# Antibody Fv design against an ABM domain-containing protein from Dermatophilaceae

Target: MTSFYAEFTAAAGREDDCARLVADYTQATRAEEGCVVFEPYVERDRPRRYFIYEVYEDDQAFADHVASPHGVQFNEQLGDVIEEDASRLKFLDRPPLND

Starting Fv, numbered sequentially along each chain: VH: EVQLVESGGGLVQPGGSLRLSCAASGFPSSSKKIHWVRQAPGKGLEWVAYIKTSLDSTSYADSVKGRFTISADTSKNTAYLQMNSLRAEDTAVYYCARHILELGLLRMYWGQGTLVTVSS VL: DIQMTQSPSSLSASVGDRVTITCRASQSVDNEFAWYQQKPGKAPKLLIYSTDTLDSGVPSRFSGSRSGTDFTLTISSLQPEDFATYYCQQQYETPLTFGQGTKVEIK

This is the structural model for those sequences.
């Protein structure tokens, strides 16, 4: 499993553009065979601040996601409407659990 | 293949002006943030300016504020650095740089550099 | 502004030595961090981006790592062609800032 979260901040005045991009991307990404989790959120007190939790079956499924037509389009267009240069990814490992 | 080509460097007297150009090819169309970085002879690297054309956003190092202006012509895929009131300490190789995503991670691409010499 | 404190400023080592260069950011830069190699008279060459990702064509003896705000470039077995100056850079926010450089000399 390849797990990470993505964070970025919609630029002021571009909130609706960013929301549309995220909504379309969510629909397309959830349709991928290798996508296990794709869950976007905004912070309650900072609604321009996005947090997206993502899980893919393996590193190849993640690479396929990035190279997909919707992945390429999203990454190209997102950078134009956020404060950052691109979404910022933080890769995750599971902590030791009793399960 | 992505490529950045700087031009417009040369010899100029103190107080003079130069305009540098950064022509880009092979970049994804949405990559619209351009940086300028310089290196004085025998010195380290210093960030100078950036422009993000999608947001009409610019930023400058304190050392060049009020003297340098970054701009872009998206129809020509070219960024510019207008340098006015040049000083001897502005002597450097000037690089332009742009980001591209590689498997979701930002990689910065650099041009070859153009030399600006400010001397009497 | 984010200050990048790079150490050491220079070092001498023998071929085959393990070399470690460190860079401390004055605040969090997440993984938005790069290492460059520069040889005399040449433009800087990207070695590592996003903290630990080797750029294409960079030998596997180079590696990057992070602990909090401390970043490390390691050369596992120094080669004669690794004689150069190395720079760290944060890419988290403007002004993008660099370490002052580390000159690696081979004895």
């Amino acid at each position: 499993m390849t797990s990470f979260y993505a964070e970025f901040t919609a630029a002021a005045g571009r909130e609706d553009d960013c929301a549309r991009l995220v909504a379309d991307y969510t629909q397309a990404t959830r349709a991928e065979e290798g996508c296990v989790v794709f869950e976007p959120y905004v912070e309650r007190d900072r609604p321009r601040r996005y947090f997206i939790y993502e899980v893919y079956e393996d590193d190849q499924a993640f690479a396929d996601h990035v190279a997909s037509p919707h992945g390429v389009q999203f990454n190209e267009q997102l950078g134009d409407v956020i404060e950052e240069d691109a979404s910022r990814l933080k890769f995750l490992d599971r902590p030791p659990l009793n399960d | 293949e992505v490529q950045l080509v700087e031009s417009g460097g040369g010899l100029v007297q103190p107080g003079g002006s130069l305009r540098l150009s950064c022509a880009a090819s092979g970049f994804p169309s949405s990559s619209k943030k351009i940086h300028w970085v310089r290196q004085a002879p025998g010195k380290g690297l210093e960030w100078v300016a950036y422009i993000k054309t999608s947001l009409d956003s610019t930023s400058y190092a304190d050392s060049v504020k009020g003297r340098f202006t970054i701009s872009a012509d998206t129809s020509k895929n070219t960024a510019y650095l207008q340098m006015n009131s040049l000083r001897a300490e502005d002597t450097a190789v000037y690089y332009c740089a742009r980001h591209i995503l590689e498997l979701g991670l930002l990689r910065m691409y650099w041009g070859q550099g153009t030399l600006v010499t400010v001397s009497s | 502004d984010i200050q990048m404190t790079q150490s050491p400023s220079s070092l001498s080592a023998s071929v085959g030595d393990r070399v470690t260069i460190t860079c401390r950011a004055s605040q969090s830069v997440d993984n938005e961090f790069a290492w460059y190699q520069q040889k005399p008279g040449k433009a800087p060459k990207l070695l590592i981006y996003s903290t630990d990702t080797l750029d294409s064509g960079v030998p596997s003896r180079f590696s990057g790592s992070r602990s909090g705000t401390d970043f490390t470039l390691t050369i596992s077995s120094l080669q004669p062609e690794d004689f150069a100056t190395y720079y760290c850079q944060q890419q988290y926010e403007t002004p993008l800032t660099f370490g002052q450089g580390t000159k690696v000399e081979i004895k």

All structures here were predicted, and the binding outcomes were computed from them rather than measured.

## CDR-H3 and the neighboring light-chain loops

Carrying heavy-chain L106R, the first candidate was predicted to bind worse than its parent, the starting design. The leucine, in CDR-H3, had packed against the target's loop residues D85 and A86. Arginine might seem a natural partner for D85, but no reliable pose emerged, which suggested that compact packing mattered more here than complementary charge.

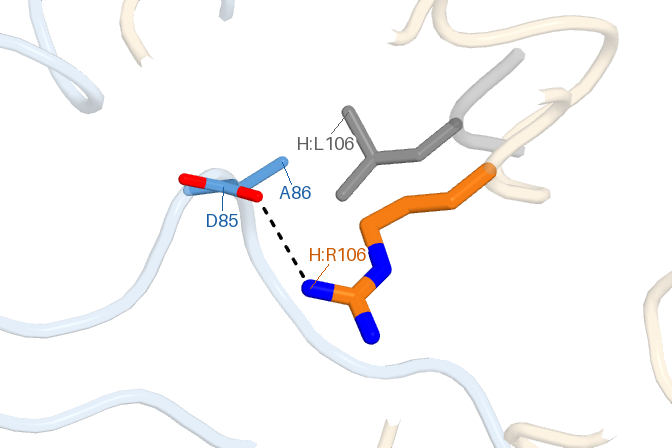
Heavy-chain L106R beside target D85 and A86, with the old side chain in gray, the new one in orange and target residues in blue. The close-ups each come from a single predicted structure, whose polar contacts are dashed; the description keeps to bonds found in a majority of the models.

Against the parent, heavy-chain L103P/light-chain D30Y likely lost on predicted binding. Heavy-chain L103 had only grazed target V66, and the proline packed on V72 in a shifted pose. In CDR-L1, tyrosine still lay against target K90 but could not replace the aspartate's salt bridge. Heavy-chain S54 also lost its backbone hydrogen bond to target R14, and heavy-chain L106 left A86. Either swap could have been responsible.

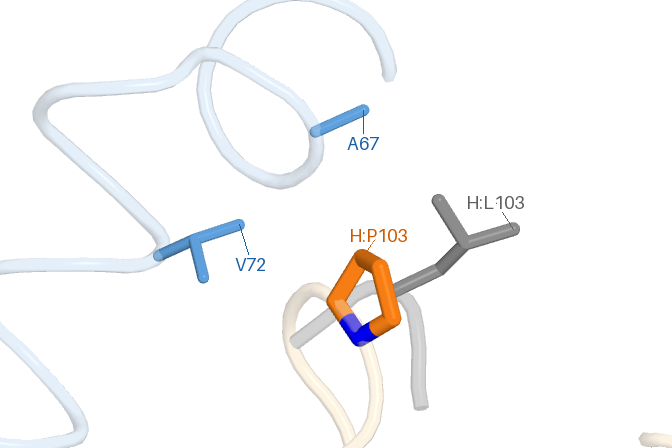
Heavy-chain L103P with target A67 and V72, the old binder overlaid on the new pose.

With heavy-chain G104I/L106W applied, predicted binding fell sharply. In the parent, the glycine had made only glancing contact with target V66 and L89, while the leucine rested on D85 and A86. The candidate had no dependable pose. Two larger side chains may have crowded CDR-H3, though their effects could not be separated.

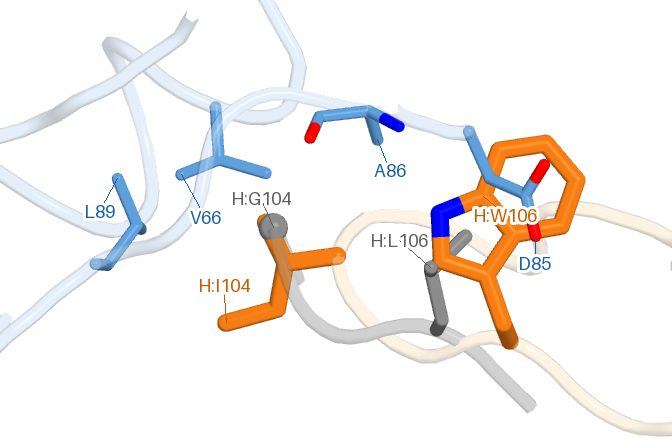
Heavy-chain G104I/L106W with target V66, D85, A86 and L89.

Light-chain E32R was modeled next, and it appeared to impair binding severely. The CDR-L1 glutamate had just brushed R88 on a target strand, and with arginine the complex could not be placed with confidence. Putting a positive charge beside R88 was a plausible cause, so even a marginal contact could restrict the choice of residue.

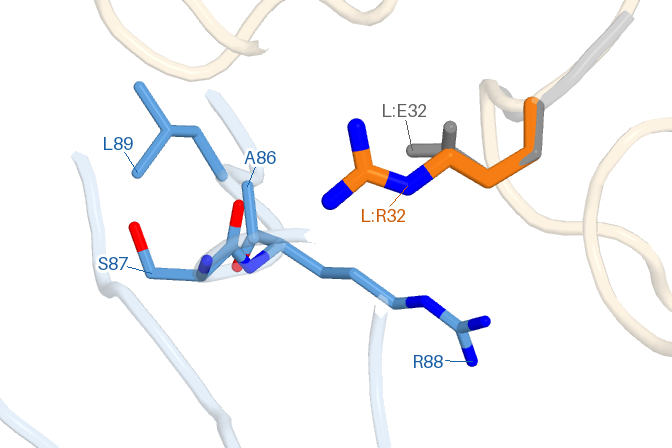
Light-chain E32R overlaid on the parent's pose, with target A86, S87, R88 and L89.

The candidate bearing heavy-chain L106D underperformed the parent by a wide margin in the predictions. No convincing pose remained once the leucine over target D85 and A86 was gone. Aspartate offered little nonpolar surface and would probably repel D85. With both charges having fared poorly, the position seemed to want a hydrophobic residue.

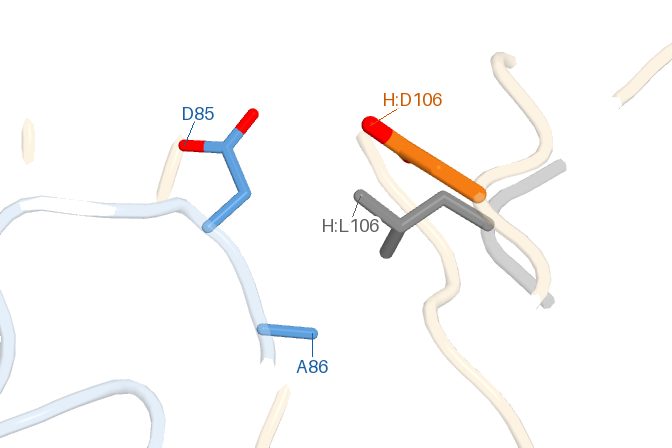
Heavy-chain L106D overlaid on the parent's pose, with target D85 and A86.

Carrying light-chain Y92D, the binder was essentially unchanged in predicted binding. This CDR-L3 position kept its backbone hydrogen bond to target R88, while the ring's packing on R88 gave way to a salt bridge. The two ways of engaging an arginine appeared to be worth about the same. The starting design remained the parent.

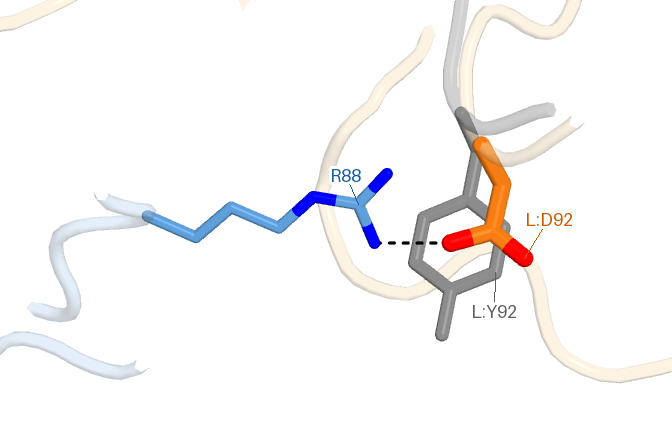
Light-chain Y92D with target R88.

## The heavy-chain loops along the target's helices and acidic loop

With heavy-chain T53P, the candidate was predicted to bind better than the parent. Neither residue at this CDR-H2 position made steady contact with the target. Elsewhere, heavy-chain K32 gained a hydrogen bond to the target's E76 backbone and packing on G79, while heavy-chain S54 lost its backbone bond to R14. Proline may have helped indirectly by restricting the loop's shape. This candidate became the parent.

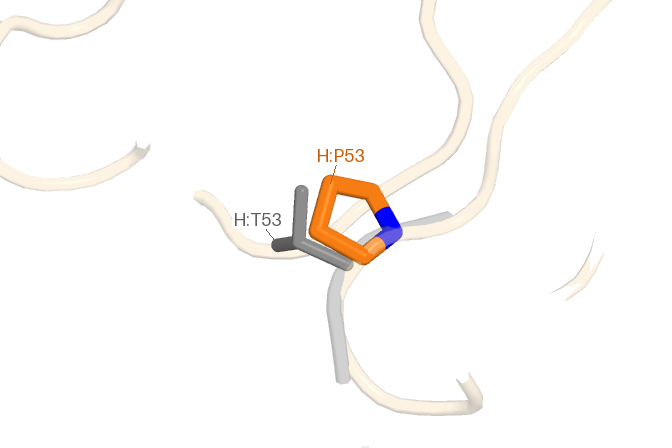
Heavy-chain T53P, with no target residue near enough to be drawn.

Set against that parent, heavy-chain K32R likely tied on predicted binding. The CDR-H1 lysine had formed salt bridges with target E76 and D80, bonded to the E76 backbone and packed on G79. Arginine kept the E76 bridge, but otherwise turned to the backbones of N75 and D85 and packed on D85. Other contacts came and went, including a new salt bridge from light-chain E32 to target R88. The rearrangement looked like an even trade, and lysine stayed.

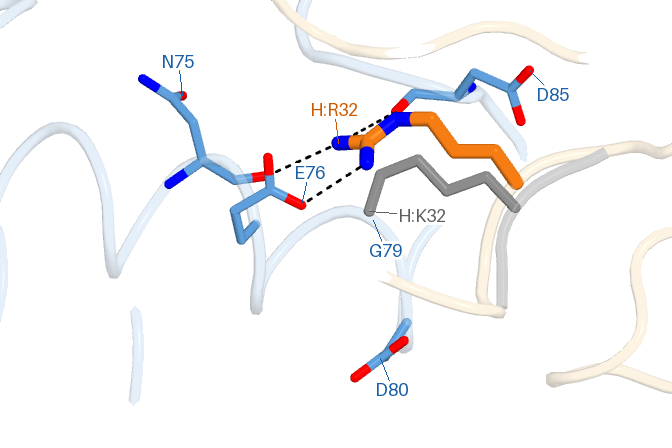
Heavy-chain K32R with target N75, E76, G79, D80 and D85.

When heavy-chain G104L was applied, predicted binding went up. Where glycine had scarcely reached target V66 and L89, leucine packed on the helical residues F62 and V66, apparently covering an unused hydrophobic patch. Heavy-chain K32 traded its target G79 and E76 backbone contacts for packing on D85, and light-chain E32 gained a salt bridge to R88. So position 104 had room for a side chain, although this did not settle whether isoleucine or its accompanying tryptophan had caused the earlier loss. G104L joined T53P in the parent.

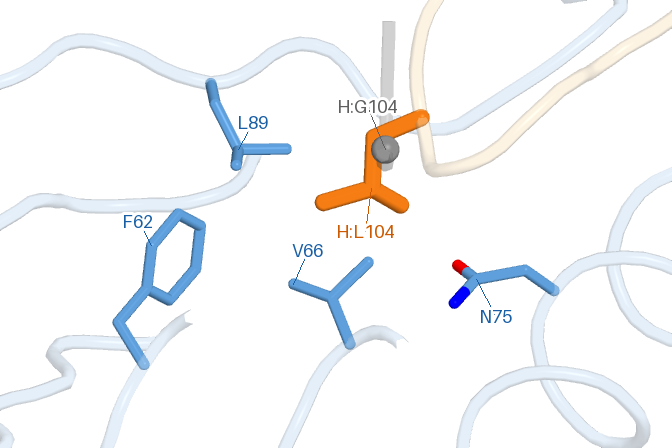
Heavy-chain G104L with target F62, V66, N75 and L89.

Heavy-chain K32R was modeled again on this new parent, and it appeared to leave binding unaffected. Both residues formed a salt bridge with target E76 and packed on D85. Arginine added hydrogen bonds to the N75 and D85 backbones without any evident benefit. The shared positive charge was probably what counted, and lysine was retained.

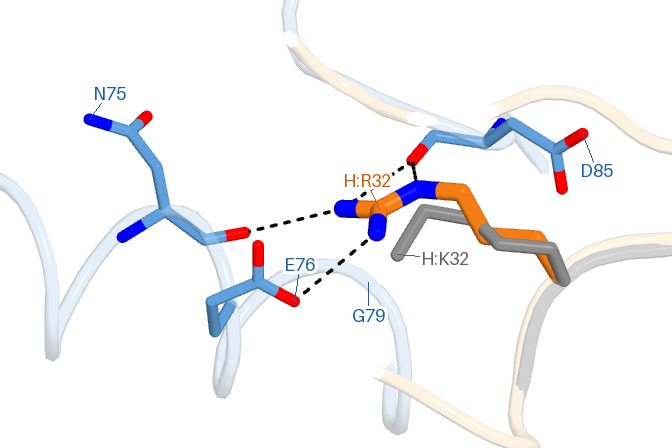
Heavy-chain K32R with target N75, E76, G79 and D85.

The candidate bearing heavy-chain L55F/H99N performed like the parent in the predictions. Phenylalanine in CDR-H2 packed on target A11 as leucine had, and asparagine in CDR-H3 preserved histidine's hydrogen bond to D85. Some nearby packing was gained, while hydrogen bonds to target D80 and E83 were lost. Each replacement seemed to do its predecessor's job, and neither was carried forward.

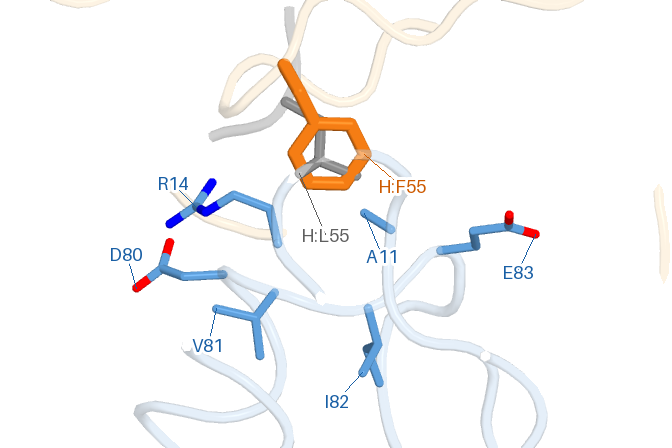
Heavy-chain L55F with target A11, R14 and D80 through E83.

Carrying heavy-chain K52Y, the binder was greatly impaired in predicted binding. The CDR-H2 lysine had hydrogen-bonded to the backbones of target G79 and E84 and formed a salt bridge with D85. Tyrosine reached the G79 and I82 backbones but had no charge to offer. Heavy-chain K33 picked up a bridge to D85, yet heavy-chain K32 lost its bridge to E76 and heavy-chain S31 let go of D80. Lysine's slim shape and ammonium tip appeared well suited to this cluster of carbonyls and acids.

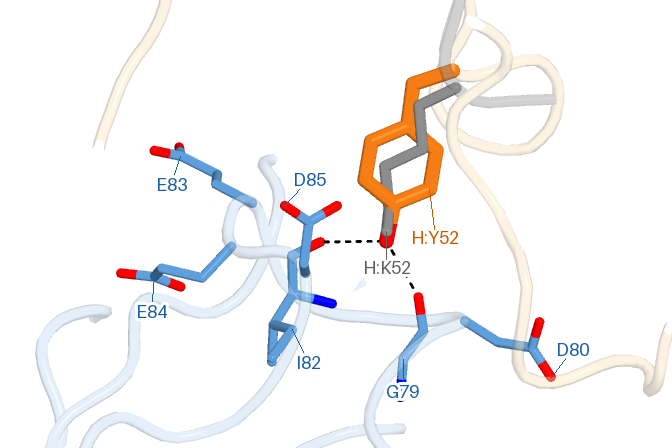
Heavy-chain K52Y with target G79, D80 and I82 through D85.

## Positions in and around the CDR3 loops and the interface rim

With heavy-chain E102V, the candidate was predicted to bind much like the parent. Neither glutamate nor valine held a steady target contact from this CDR-H3 position, which probably explained why removing a charge made so little difference. The swap was not kept.

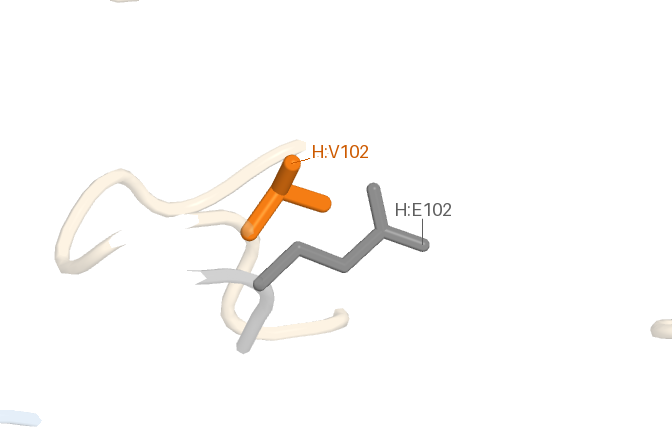
Heavy-chain E102V, with no target residue within drawing distance.

Against the same parent, light-chain E93S likely drew level on predicted binding. Although it sat next to light-chain Y92, this CDR-L3 position had no lasting target contact as either glutamate or serine. Its charge seemed dispensable, and the parent stayed as it was.

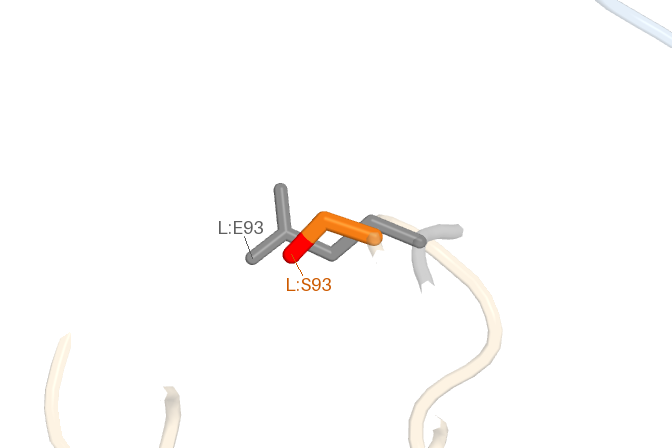
Light-chain E93S, with no target residue close enough to show.

Once heavy-chain S31G/H99A was applied, predicted binding rose. The CDR-H1 serine had hydrogen-bonded to and packed on target D80, which glycine only skimmed. Alanine gave up the histidine's hydrogen bond to D85 and made no steady contact. These losses did not explain the gain. Smaller residues may have eased strain or spared polar groups from burial, but neither swap was tested alone. Both went into the parent.

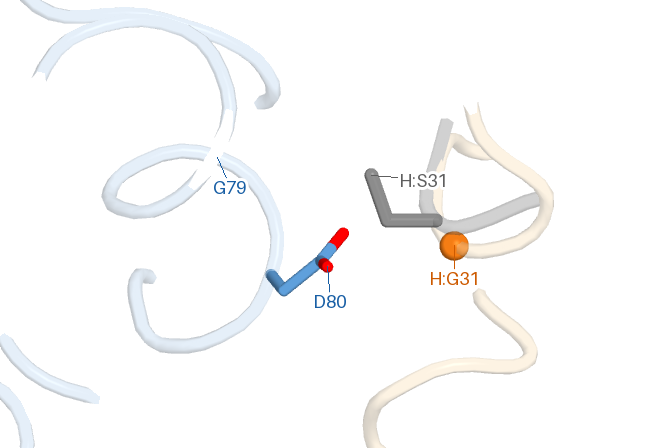
Heavy-chain S31G with target G79 and D80.

The next model carried heavy-chain P28R/S54I, and the pair appeared to weaken binding. In CDR-H1, arginine hardly touched target E76, just like the proline before it. In CDR-H2, isoleucine kept the backbone bond to target R14 and the packing on D80, but lost serine's hydrogen bond to the D80 backbone. A few new contacts, including heavy-chain S29 to target D80, did not compensate. The missing bond or the loss of proline's rigidity could have been to blame, and the pair was dropped.

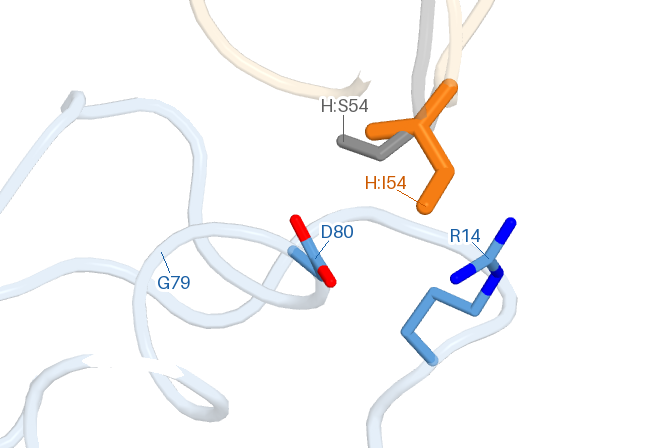
Heavy-chain S54I with target R14, G79 and D80.

The candidate bearing heavy-chain L101M underperformed the parent in predicted binding. The CDR-H3 leucine had packed on both N75 in a target helix and A86 in a target loop, whereas methionine kept only N75. The branched side chain seemed to fill that gap better than a linear, more flexible one, so leucine stayed.

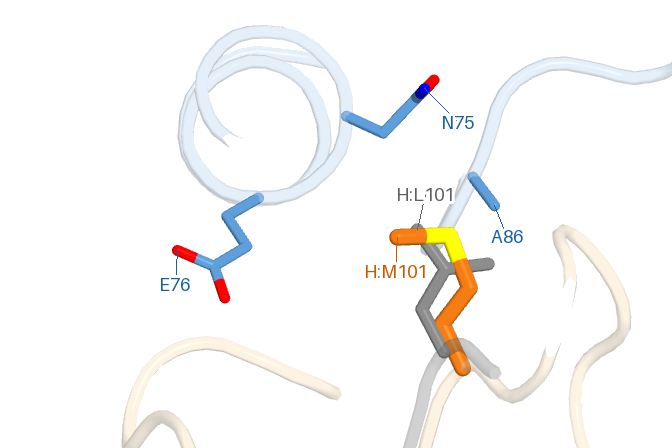
Heavy-chain L101M with target N75, E76 and A86.

## The interface as a whole

The best design carried heavy-chain S31G/T53P/H99A/G104L with the original light chain. It had a confidently modeled interface and was predicted to bind far better than the starting Fv.

Its sequence: VH: EVQLVESGGGLVQPGGSLRLSCAASGFPSSGKKIHWVRQAPGKGLEWVAYIKPSLDSTSYADSVKGRFTISADTSKNTAYLQMNSLRAEDTAVYYCARAILELLLLRMYWGQGTLVTVSS VL: DIQMTQSPSSLSASVGDRVTITCRASQSVDNEFAWYQQKPGKAPKLLIYSTDTLDSGVPSRFSGSRSGTDFTLTISSLQPEDFATYYCQQQYETPLTFGQGTKVEIK

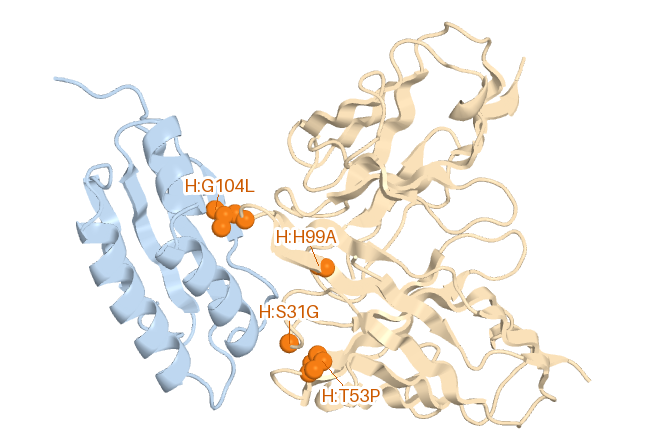
The final complex, with the target in pale blue, the binder in pale orange and side chains that differ from the start as orange spheres.

The predictions favored hydrophobic packing from CDR-H3, with heavy-chain L101 on target N75 and A86, L104 on F62, V66 and N75, and L106 on D85 and A86. They disfavored methionine at 101 and either charge at 106.

Along the target's acidic stretch, they favored positive heavy-chain residues: lysine or arginine at 32 for E76, and lysine rather than tyrosine at 52 for D85 and the nearby backbone. Heavy-chain K33 also contacted D85, while S54 held R14 and D80, and L55 packed on A11 and V81. Proline was preferred at heavy-chain 53, as was the small G31/A99 pair, despite its fewer hydrogen bonds.

On the target's basic strand, the models paired light-chain D30 with K90 and light-chain E32 with R88, and accepted tyrosine or aspartate at light-chain 92. The clearest things to avoid, by these predictions, were placing like charges together, as with light-chain R32 or heavy-chain D106, and giving up heavy-chain K52 or L106.